Side-chain swaps in a minibinder against an endo-polygalacturonase

The target is an endo-polygalacturonase from Diabrotica virgifera virgifera.

Target sequence: MVFNGIKCTGSHGLSFSAGSNTNDHAKYATINNITFSNCELKDGAIGIHVKTKRGTGLITNVTYDHITMTGMQKDGIYINQDYGDVGNTTRDFQITNLKVSNVEGSIHGKGARAVHIVCNDKKCANWQWSNIDISGGAKDYCNFHPTGFDC

Starting binder sequence: MTIKIDLHFGDGVELKIVENTLIIRFADGREVRYELEKVAKVEQLDDDTLEVTFKDGTRHRIRL

Structure prediction before any mutation:
């Protein structure tokens, strides 16, 4: 599935969420083969946001390419396996083959990070990131390191 | 298990994905709903036009 040329203002960004606030995890979830290309985001919260809660599943073959973000009030790119303050025990979703390329722009919120990665390195694999230039904010945080991006 | 995507356009138009439904909500409260698994692509052709392409090759244009 492809989203191309999207222009958004004031949104929660190009985001996914998976999992549950409870341990009701009888069903395995899959997100596969999604592309966001040539998108422009203005005055939103977070530009690129991948979120997982409790449960298991697979997020794979996701591409963000040629993304411009300006006036973001929170993080630029946020990959978070602890969404909803549920702690490390919810980091069970696999996030594999995440491509992020040609991302530029600015963020300005207090404590905002251009790149913020909270991901279990036993569940996160094969991330190819390149040409990321987001200005502003605090220092990046990465507990898992994509190939091609230094954080 | 819920998969959610939430995109806001100018002029109060929103695109949401909730479970297997792609929903476009307009500022006046109208909604257009598509079965997500039938959708191949969502493209913004210009400032005022979205195009939804289905897996069978049909296309719907939506005025923003």
């Amino acid at each position: 599935m492809v989203f191309n040329g999207i222009k958004c203002t004031g949104s929660h960004g190009l985001s996914f969420s998976a999992g549950s606030n409870t341990n009701d995890h009888a069903k395995y979830a899959t997100i596969n083969n999604i592309t966001f290309s040539n998108c422009e985001l203005k005055d939103g919260a977070i530009g690129i946001h991948v979120k997982t809660k409790r449960g298991t599943g697979l997020i794979t073959n996701v591409t963000y390419d040629h993304i411009t973000m300006t006036g973001m009030q929170k993080d630029g790119i946020y990959i978070n396996q602890d969404y909803g303050d549920v702690g490390n025990t919810t980091r069970d979703f696999q996030i594999t083959n995440l491509k992020v390329s040609n991302v530029e722009g600015s963020i300005h919120g207090k404590g905002a990070r251009a790149v913020h990665i909270v991901c279990n390195d036993k569940k996160c694999a094969n991330w190819q990131w390149s040409n990321i230039d987001i200005s502003g904010g605090a220092k990046d945080y990465c507990n898992f390191h994509p190939t091609g991006f230094d954080c | 298990m819920t998969i959610k995507i939430d995109l806001h356009f100018g002029d109060g138009v929103e695109l949401k994905i909730v479970e297997n439904t792609l929903i476009i909500r307009f500022a006046d409260g109208r909604e257009v709903r598509y079965e997500l698994e039938k959708v191949a692509k969502v493209e913004q052709l210009d400032d005022d036009t979205l195009e939804v392409t289905f897996k069978d090759g049909t296309r719907h244009r939506i005025r923003l």

All structures and binding effects described here are predicted by computation, and none is an experimental measurement.

The first design changes the binder's aspartate 6 to threonine, leucine 7 to methionine and lysine 41 to arginine, and predicted affinity increases. Met7, in the binder's first strand, keeps the leucine's contacts with the target's Phe3, Cys8 and Leu14 and also reaches Phe36, as a long, flexible, nonpolar side chain might. Arg41, in the fifth strand, extends from the target's Val2 to Asn4, while Thr6 only grazes the surface and Ile5 loses the target's Phe3. No single swap can take the credit, and all three enter the baseline, the best design so far.

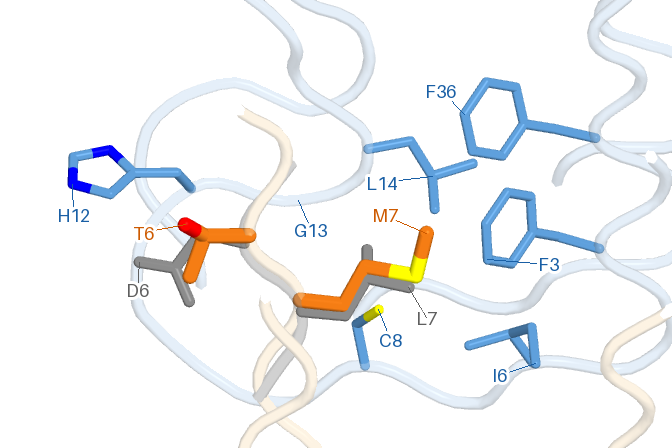
Leucine 7 to methionine and aspartate 6 to threonine near the target's Phe3, Cys8, Leu14 and Phe36, with old side chains gray, new ones orange and target residues blue. Only one of the repeated predictions is pictured each time, with dashes for its possible hydrogen bonds; the discussion ignores those that don't recur across predictions.

Swapping isoleucine 5 to lysine, valine 39 to alanine and glutamine 44 to serine makes the modelled interface deteriorate sharply. Lys5 leaves the target's Phe16 for Ile31, plausibly because a charge suits an aromatic surface poorly. Ser44, at the far end of the fifth strand, loses the glutamine's hydrogen bonds to the backbone of the target's Asn4 and Lys7. Ala39 still meets the target's Met1, but the backbone bond between the binder's His8 and the target's Thr9 disappears. The baseline stands.

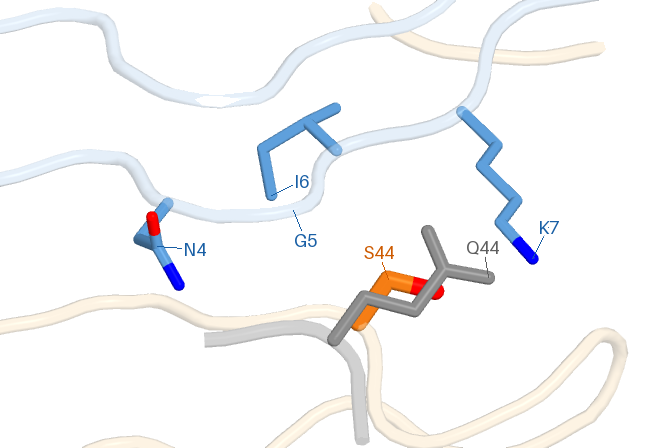
Glutamine 44 to serine, beside the target's Asn4, Gly5, Ile6 and Lys7.

With isoleucine 5 to leucine as its only swap, the next design is more likely to bind, by the model. Leu5 retains the target's Phe16 and adds Phe36, which the binder's Met7 gives up. The two isomers differ in where they branch, so leucine may simply fit better among these rings. It joins the baseline.

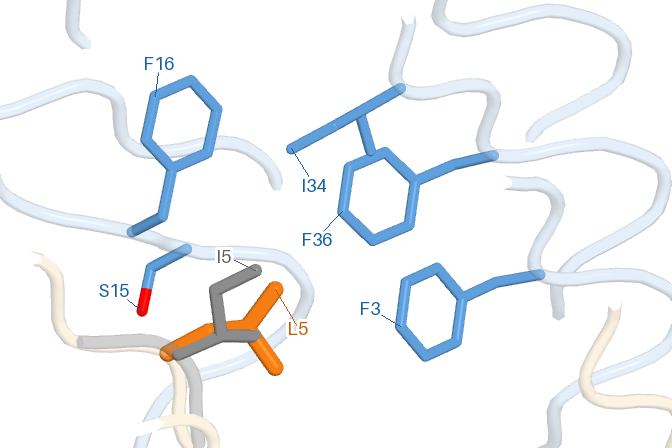
Isoleucine 5 to leucine, near the target's Phe3, Phe16 and Phe36.

Lysine 4 to arginine, leucine 22 to methionine and valine 42 to tyrosine together bring a decrease in predicted affinity. Tyr42 keeps the valine's backbone bonds to the target's Val2 and Asn4 and spreads from Phe3 to Ile6, while Met22, in the third strand, settles against the target's Met1. However, the first strand loses its backbone bonds from position 4 to the target's Ser17 and from His8 to the target's Thr9. The added bulk may disturb that strand's pairing, and the swaps are dropped.

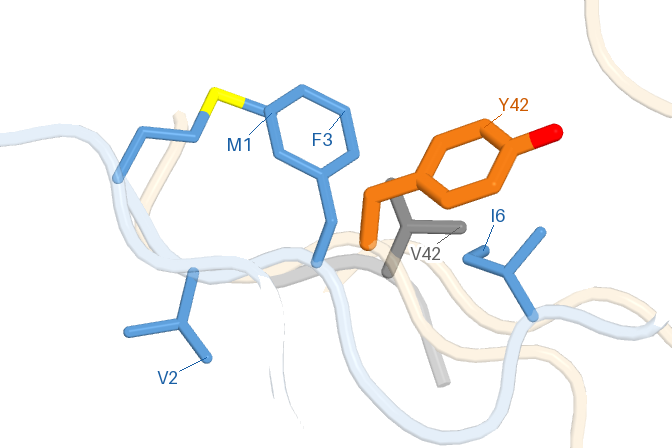
Valine 42 to tyrosine, with the target's Met1, Val2, Phe3 and Ile6.

When methionine 7 goes to phenylalanine, leucine 22 to proline and valine 42 to phenylalanine, the modelled interface deteriorates. Phe7 adds the target's Ile6 and Phe36, and Phe42 adds its Met1. Against this, the binder's Lys4 loses its bond to the target's Ser17, and the binder's Leu15 loses the target's Phe3. The new rings may crowd the interface, or Pro22, which makes no lasting target contact and lacks a backbone hydrogen-bond donor, may weaken the binder's own sheet. None is kept.

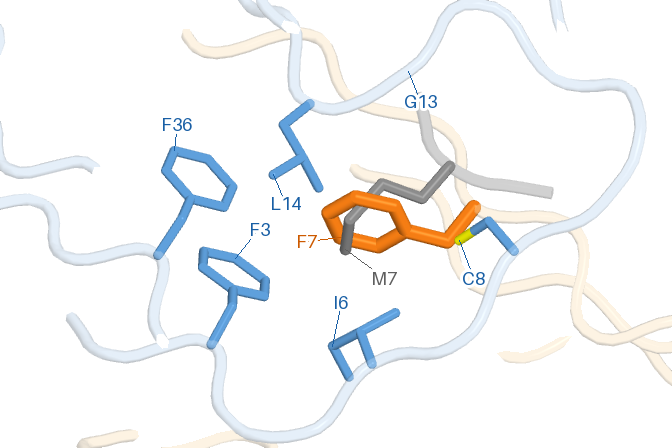
Methionine 7 to phenylalanine, among the target's Phe3, Ile6, Cys8, Leu14 and Phe36.

A design with leucine 36 to isoleucine, valine 42 to alanine and glutamine 44 to phenylalanine is far less likely to bind, by the model. In the baseline, these positions hold the target's opening stretch, from Met1 to Lys7. The variant cannot be placed reliably on the target, so its contacts are unknown, although phenylalanine cannot supply the glutamine's side-chain hydrogen bond. The baseline is unchanged.

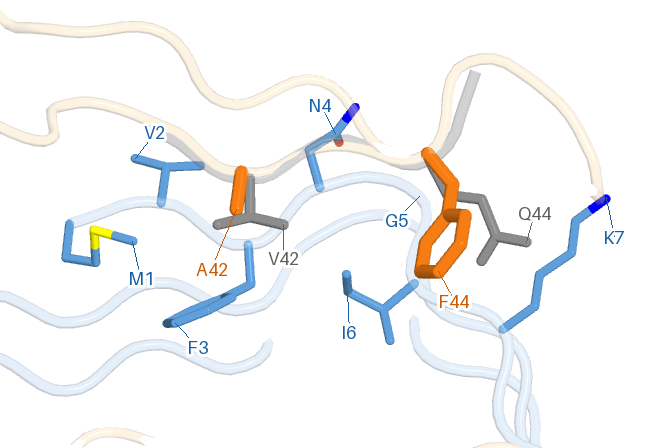
Valine 42 to alanine and glutamine 44 to phenylalanine, along the target's Met1 to Lys7.

Glutamine 44 to isoleucine, made alone, causes a large decrease in predicted affinity. Ile44 preserves the backbone bond to the target's Asn4 and lies against Gly5 and Ile6, but both the contact with Lys7 and the hydrogen bond to its backbone are gone. This suggests that the site needs glutamine's reach and polar amide, which serine and phenylalanine also lack. Gln44 stays.

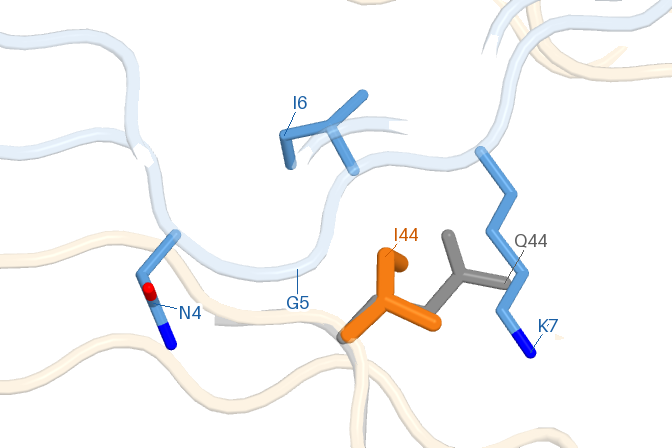
Glutamine 44 to isoleucine, next to the target's Asn4, Gly5, Ile6 and Lys7.

The modelled interface deteriorates greatly with methionine 7 to glutamine, leucine 15 to phenylalanine and glutamate 43 to isoleucine. Gln7 keeps only the target's Cys8, losing Phe3 and Leu14, as might be expected of a polar group in a greasy patch. Ile43 gives up the hydrogen bond to the target's Asn4, and the binder's Lys4 loses its bond to the target's Ser17. Phe15, in the second strand, gains the target's Ile6, but the set is discarded.

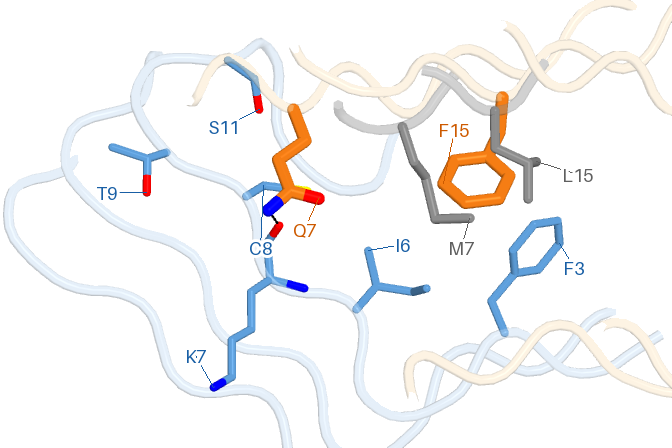
Methionine 7 to glutamine and leucine 15 to phenylalanine near the target's Phe3, Ile6 and Cys8, with the old binder laid onto the new pose.

Changing isoleucine 3 to serine, alanine 40 to valine and glutamate 43 to threonine leaves predicted affinity about level. Ser3, in a loop, gives up the target's Ile31, and Thr43 loses the hydrogen bond to its Asn4. Val40 keeps the backbone bond to the target's Val2. Unless a gain masks them, such as Leu5 now meeting the target's Phe3, the lost contacts seem to matter little. The baseline is retained.

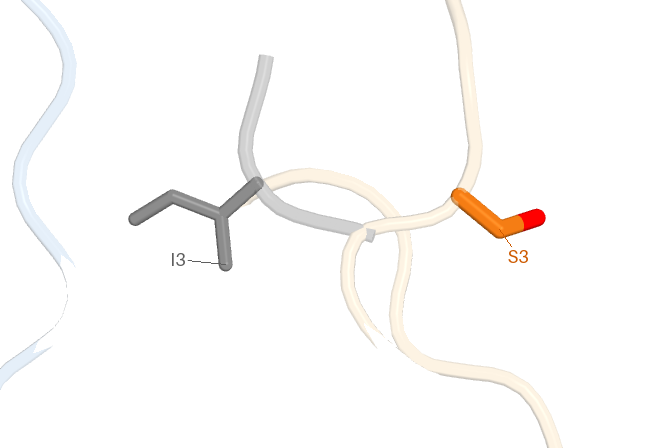
Isoleucine 3 to serine, with the old binder laid onto the new pose and no target residue near enough to be drawn.

Leucine 5 to isoleucine, threonine 6 to aspartate and arginine 41 to lysine restore three starting residues, and the design is less likely to bind, by the model. Asp6 only brushes the target's His12, where the threonine rested, and Lys41 loses the target's Asn4. Ile5 touches the target's Phe3, Phe16 and Phe36, so leucine's earlier advantage is probably a matter of fit more than of reaching Phe36. The reversions are not kept.

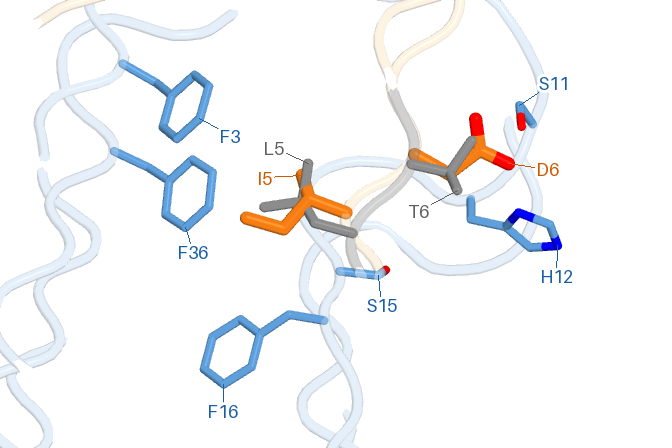
Leucine 5 to isoleucine and threonine 6 to aspartate, near the target's Phe3, His12, Phe16 and Phe36.

Predicted affinity decreases steeply with leucine 5 to isoleucine, valine 42 to alanine and leucine 50 to methionine. All three positions keep their target partners, and position 50, in the sixth strand, remains only marginally near the target's Ile6. The contacts therefore do not explain the loss, though the smaller Ala42 may cover the target's Phe3 less fully. The baseline holds.

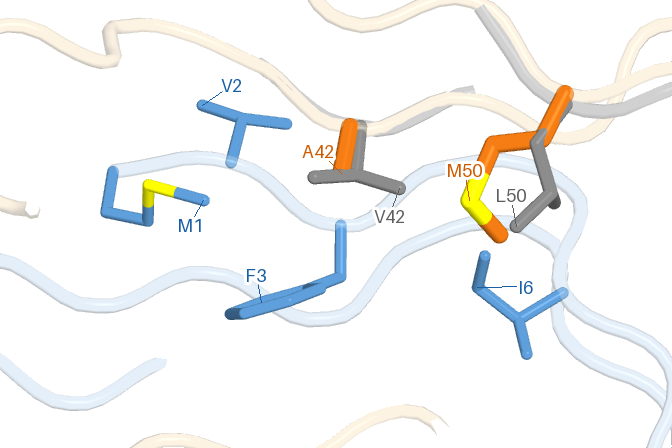
Valine 42 to alanine and leucine 50 to methionine, with the target's Met1, Val2, Phe3 and Ile6.

The single swap of phenylalanine 9 to leucine improves the modelled interface. The ring lay against the target's Ile6, whereas Leu9 only skims the stretch from Ile6 to Thr9. The gains appear elsewhere: the binder's Met7, Leu22 and Met1 meet the target's Phe36, Phe3 and Tyr28, respectively. A smaller side chain at this end of the first strand may let its neighbours settle closer. Leu9 is carried forward.

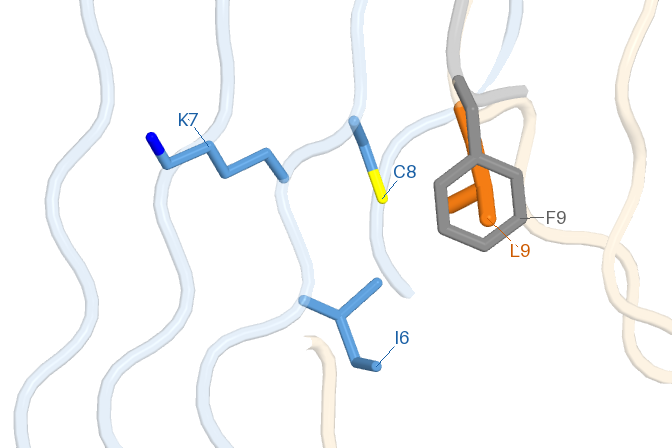
Phenylalanine 9 to leucine, beside the target's Ile6, Lys7 and Cys8.

Isoleucine 3 to leucine, leucine 15 to methionine and arginine 41 to asparagine make a design that is less likely to bind, by the model. Leu3 trades the target's Ala29 for Phe16 while keeping Ile31, and Met15 adds the target's Ile6. The short Asn41 hardly reaches the target's Val2 and Asn4, both of which the arginine covered. That is a plausible cause, though it is not isolated, and the baseline remains.

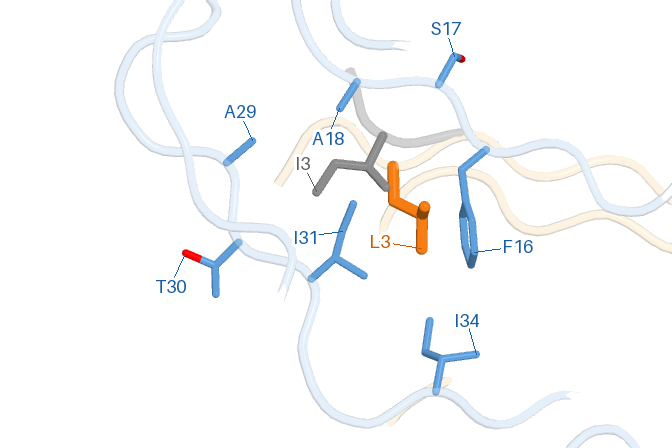
Isoleucine 3 to leucine, near the target's Phe16, Ala29 and Ile31.

With leucine 15 to isoleucine, isoleucine 17 to valine and glutamate 43 to aspartate, predicted affinity increases. In the second strand, Ile15 touches the target's Ile6 as well as Phe3, while the shorter Val17 draws back from Phe3. Asp43 still hydrogen-bonds to the target's Asn4, and the binder's Met7 gains the target's Ile6. Phenylalanine and methionine at position 15 also reached that residue, so the contact alone is an unlikely explanation. The three swaps may jointly give a better fit, and all enter the baseline.

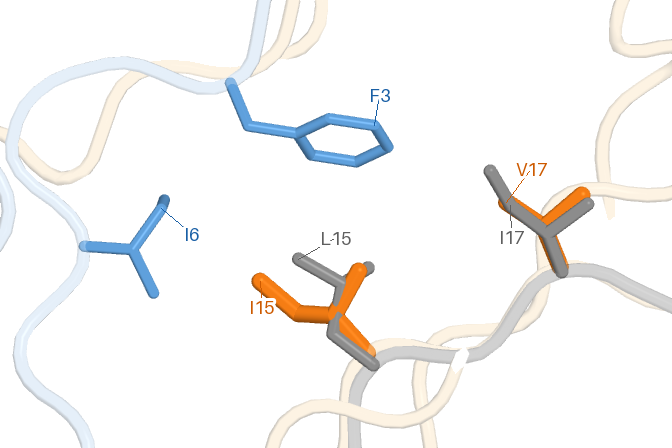
Leucine 15 to isoleucine and isoleucine 17 to valine, facing the target's Phe3 and Ile6.

The modelled interface is essentially unchanged by lysine 4 to glutamate, leucine 22 to methionine and leucine 36 to valine. Glu4 keeps the bond to the target's Ser17 despite the reversed charge, consistent with a contact made through the backbone. Val36 still meets the target's Met1, and Met22 moves against its Met1 and Phe3. The binder's Ile3 gains contacts and its Ile15 loses them, which may balance out. The baseline is kept.

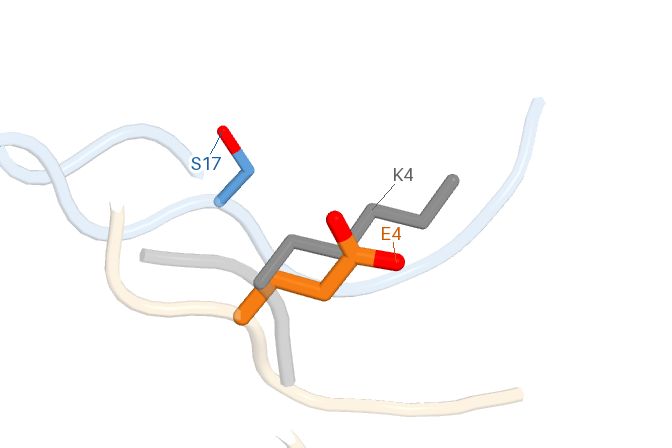
Lysine 4 to glutamate, opposite the target's Ser17.

After histidine 8 to tryptophan, alanine 40 to histidine and arginine 41 to glutamate, the design is much less likely to bind, by the model. Trp8 keeps the backbone bond to the target's Thr9 and the contact with His12, but loses the hydrogen bond to Ser11, perhaps because the larger ring cannot place a nitrogen as histidine does. His40 and Glu41 both stay with the target's Val2, although Glu41 puts a negative charge near the binder's Asp43. Blame cannot be divided, and none of the swaps is adopted.

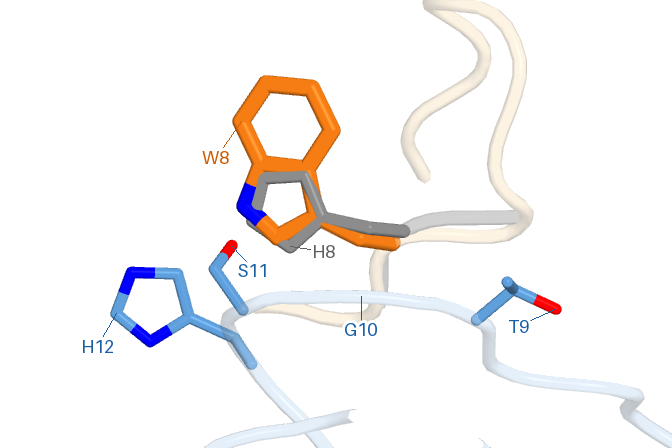
Histidine 8 to tryptophan, at the target's Thr9, Gly10, Ser11 and His12.

Leucine 5 to tyrosine, methionine 7 to isoleucine and histidine 8 to phenylalanine produce a large decrease in predicted affinity. Tyr5 exchanges the target's Phe36 for Ile34, and the shorter Ile7 loses the target's Ile6 and Cys8. Phe8 forms neither the backbone bond to the target's Thr9 nor the hydrogen bond to Ser11. The first strand seems to lose both nonpolar fit and polar anchoring, and the baseline stands.

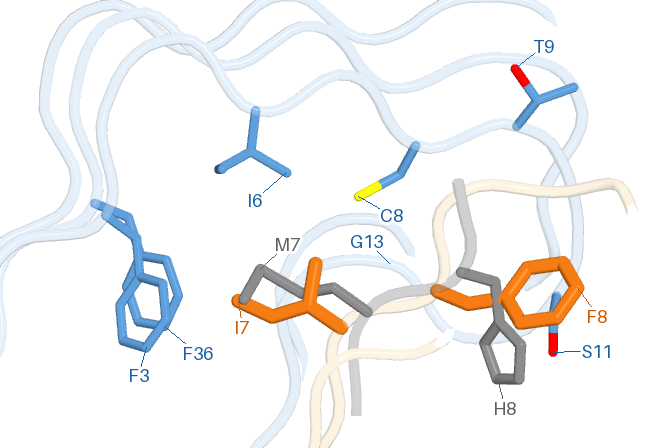
Methionine 7 to isoleucine and histidine 8 to phenylalanine, near the target's Phe3, Cys8, Thr9 and Ser11.

The best design overall is thus the baseline carrying Leu5, Thr6, Met7, Leu9, Ile15, Val17, Arg41 and Asp43. Its predicted affinity is far higher than that of the starting binder, and its interface is modelled with confidence.

Final binder sequence: MTIKLTMHLGDGVEIKVVENTLIIRFADGREVRYELEKVARVDQLDDDTLEVTFKDGTRHRIRL

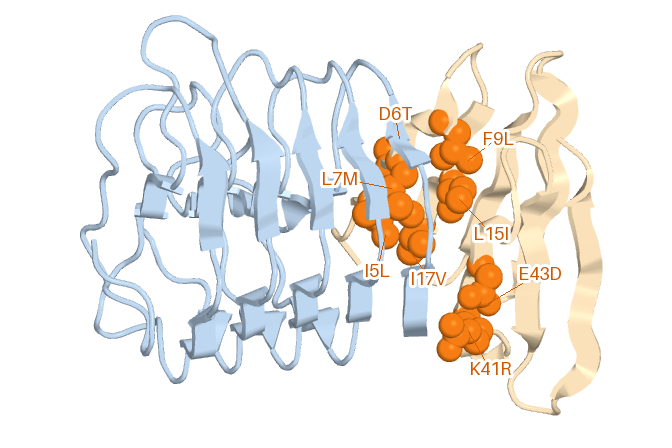
The whole final complex, with the target pale blue, the binder pale orange and side chains that differ from the start as orange spheres.

The predictions favor a binder that pairs with this target through two strands. The first bonds through the backbone of positions 4, 6 and 8 to the target's Ser17, Ser15 and Thr9, and the fifth through positions 40, 42 and 44 to the target's Val2 and Asn4. Between them, the target's patch of Phe3, Ile6, Leu14, Phe16 and Phe36 appears to suit medium-sized, nonaromatic, nonpolar side chains: Leu5, Met7, Ile15 and Val42, with Leu9 at the rim. Single swaps support leucine at positions 5 and 9 and, most strongly, glutamine at 44, whose amide reaches the backbone of the target's Lys7. The binder's Asp47 forms a salt bridge with that lysine but is never varied.

On the weaker evidence of combined swaps, the model also favors histidine at 8, for the target's Ser11, and arginine at 41, while positions 3 and 4 appear more tolerant. It argues against replacing Gln44, putting polar or aromatic side chains at 5 or 7, and changing Val42 to either alanine or an aromatic residue. Extra contacts seem to be worth little when they come at the cost of backbone pairing.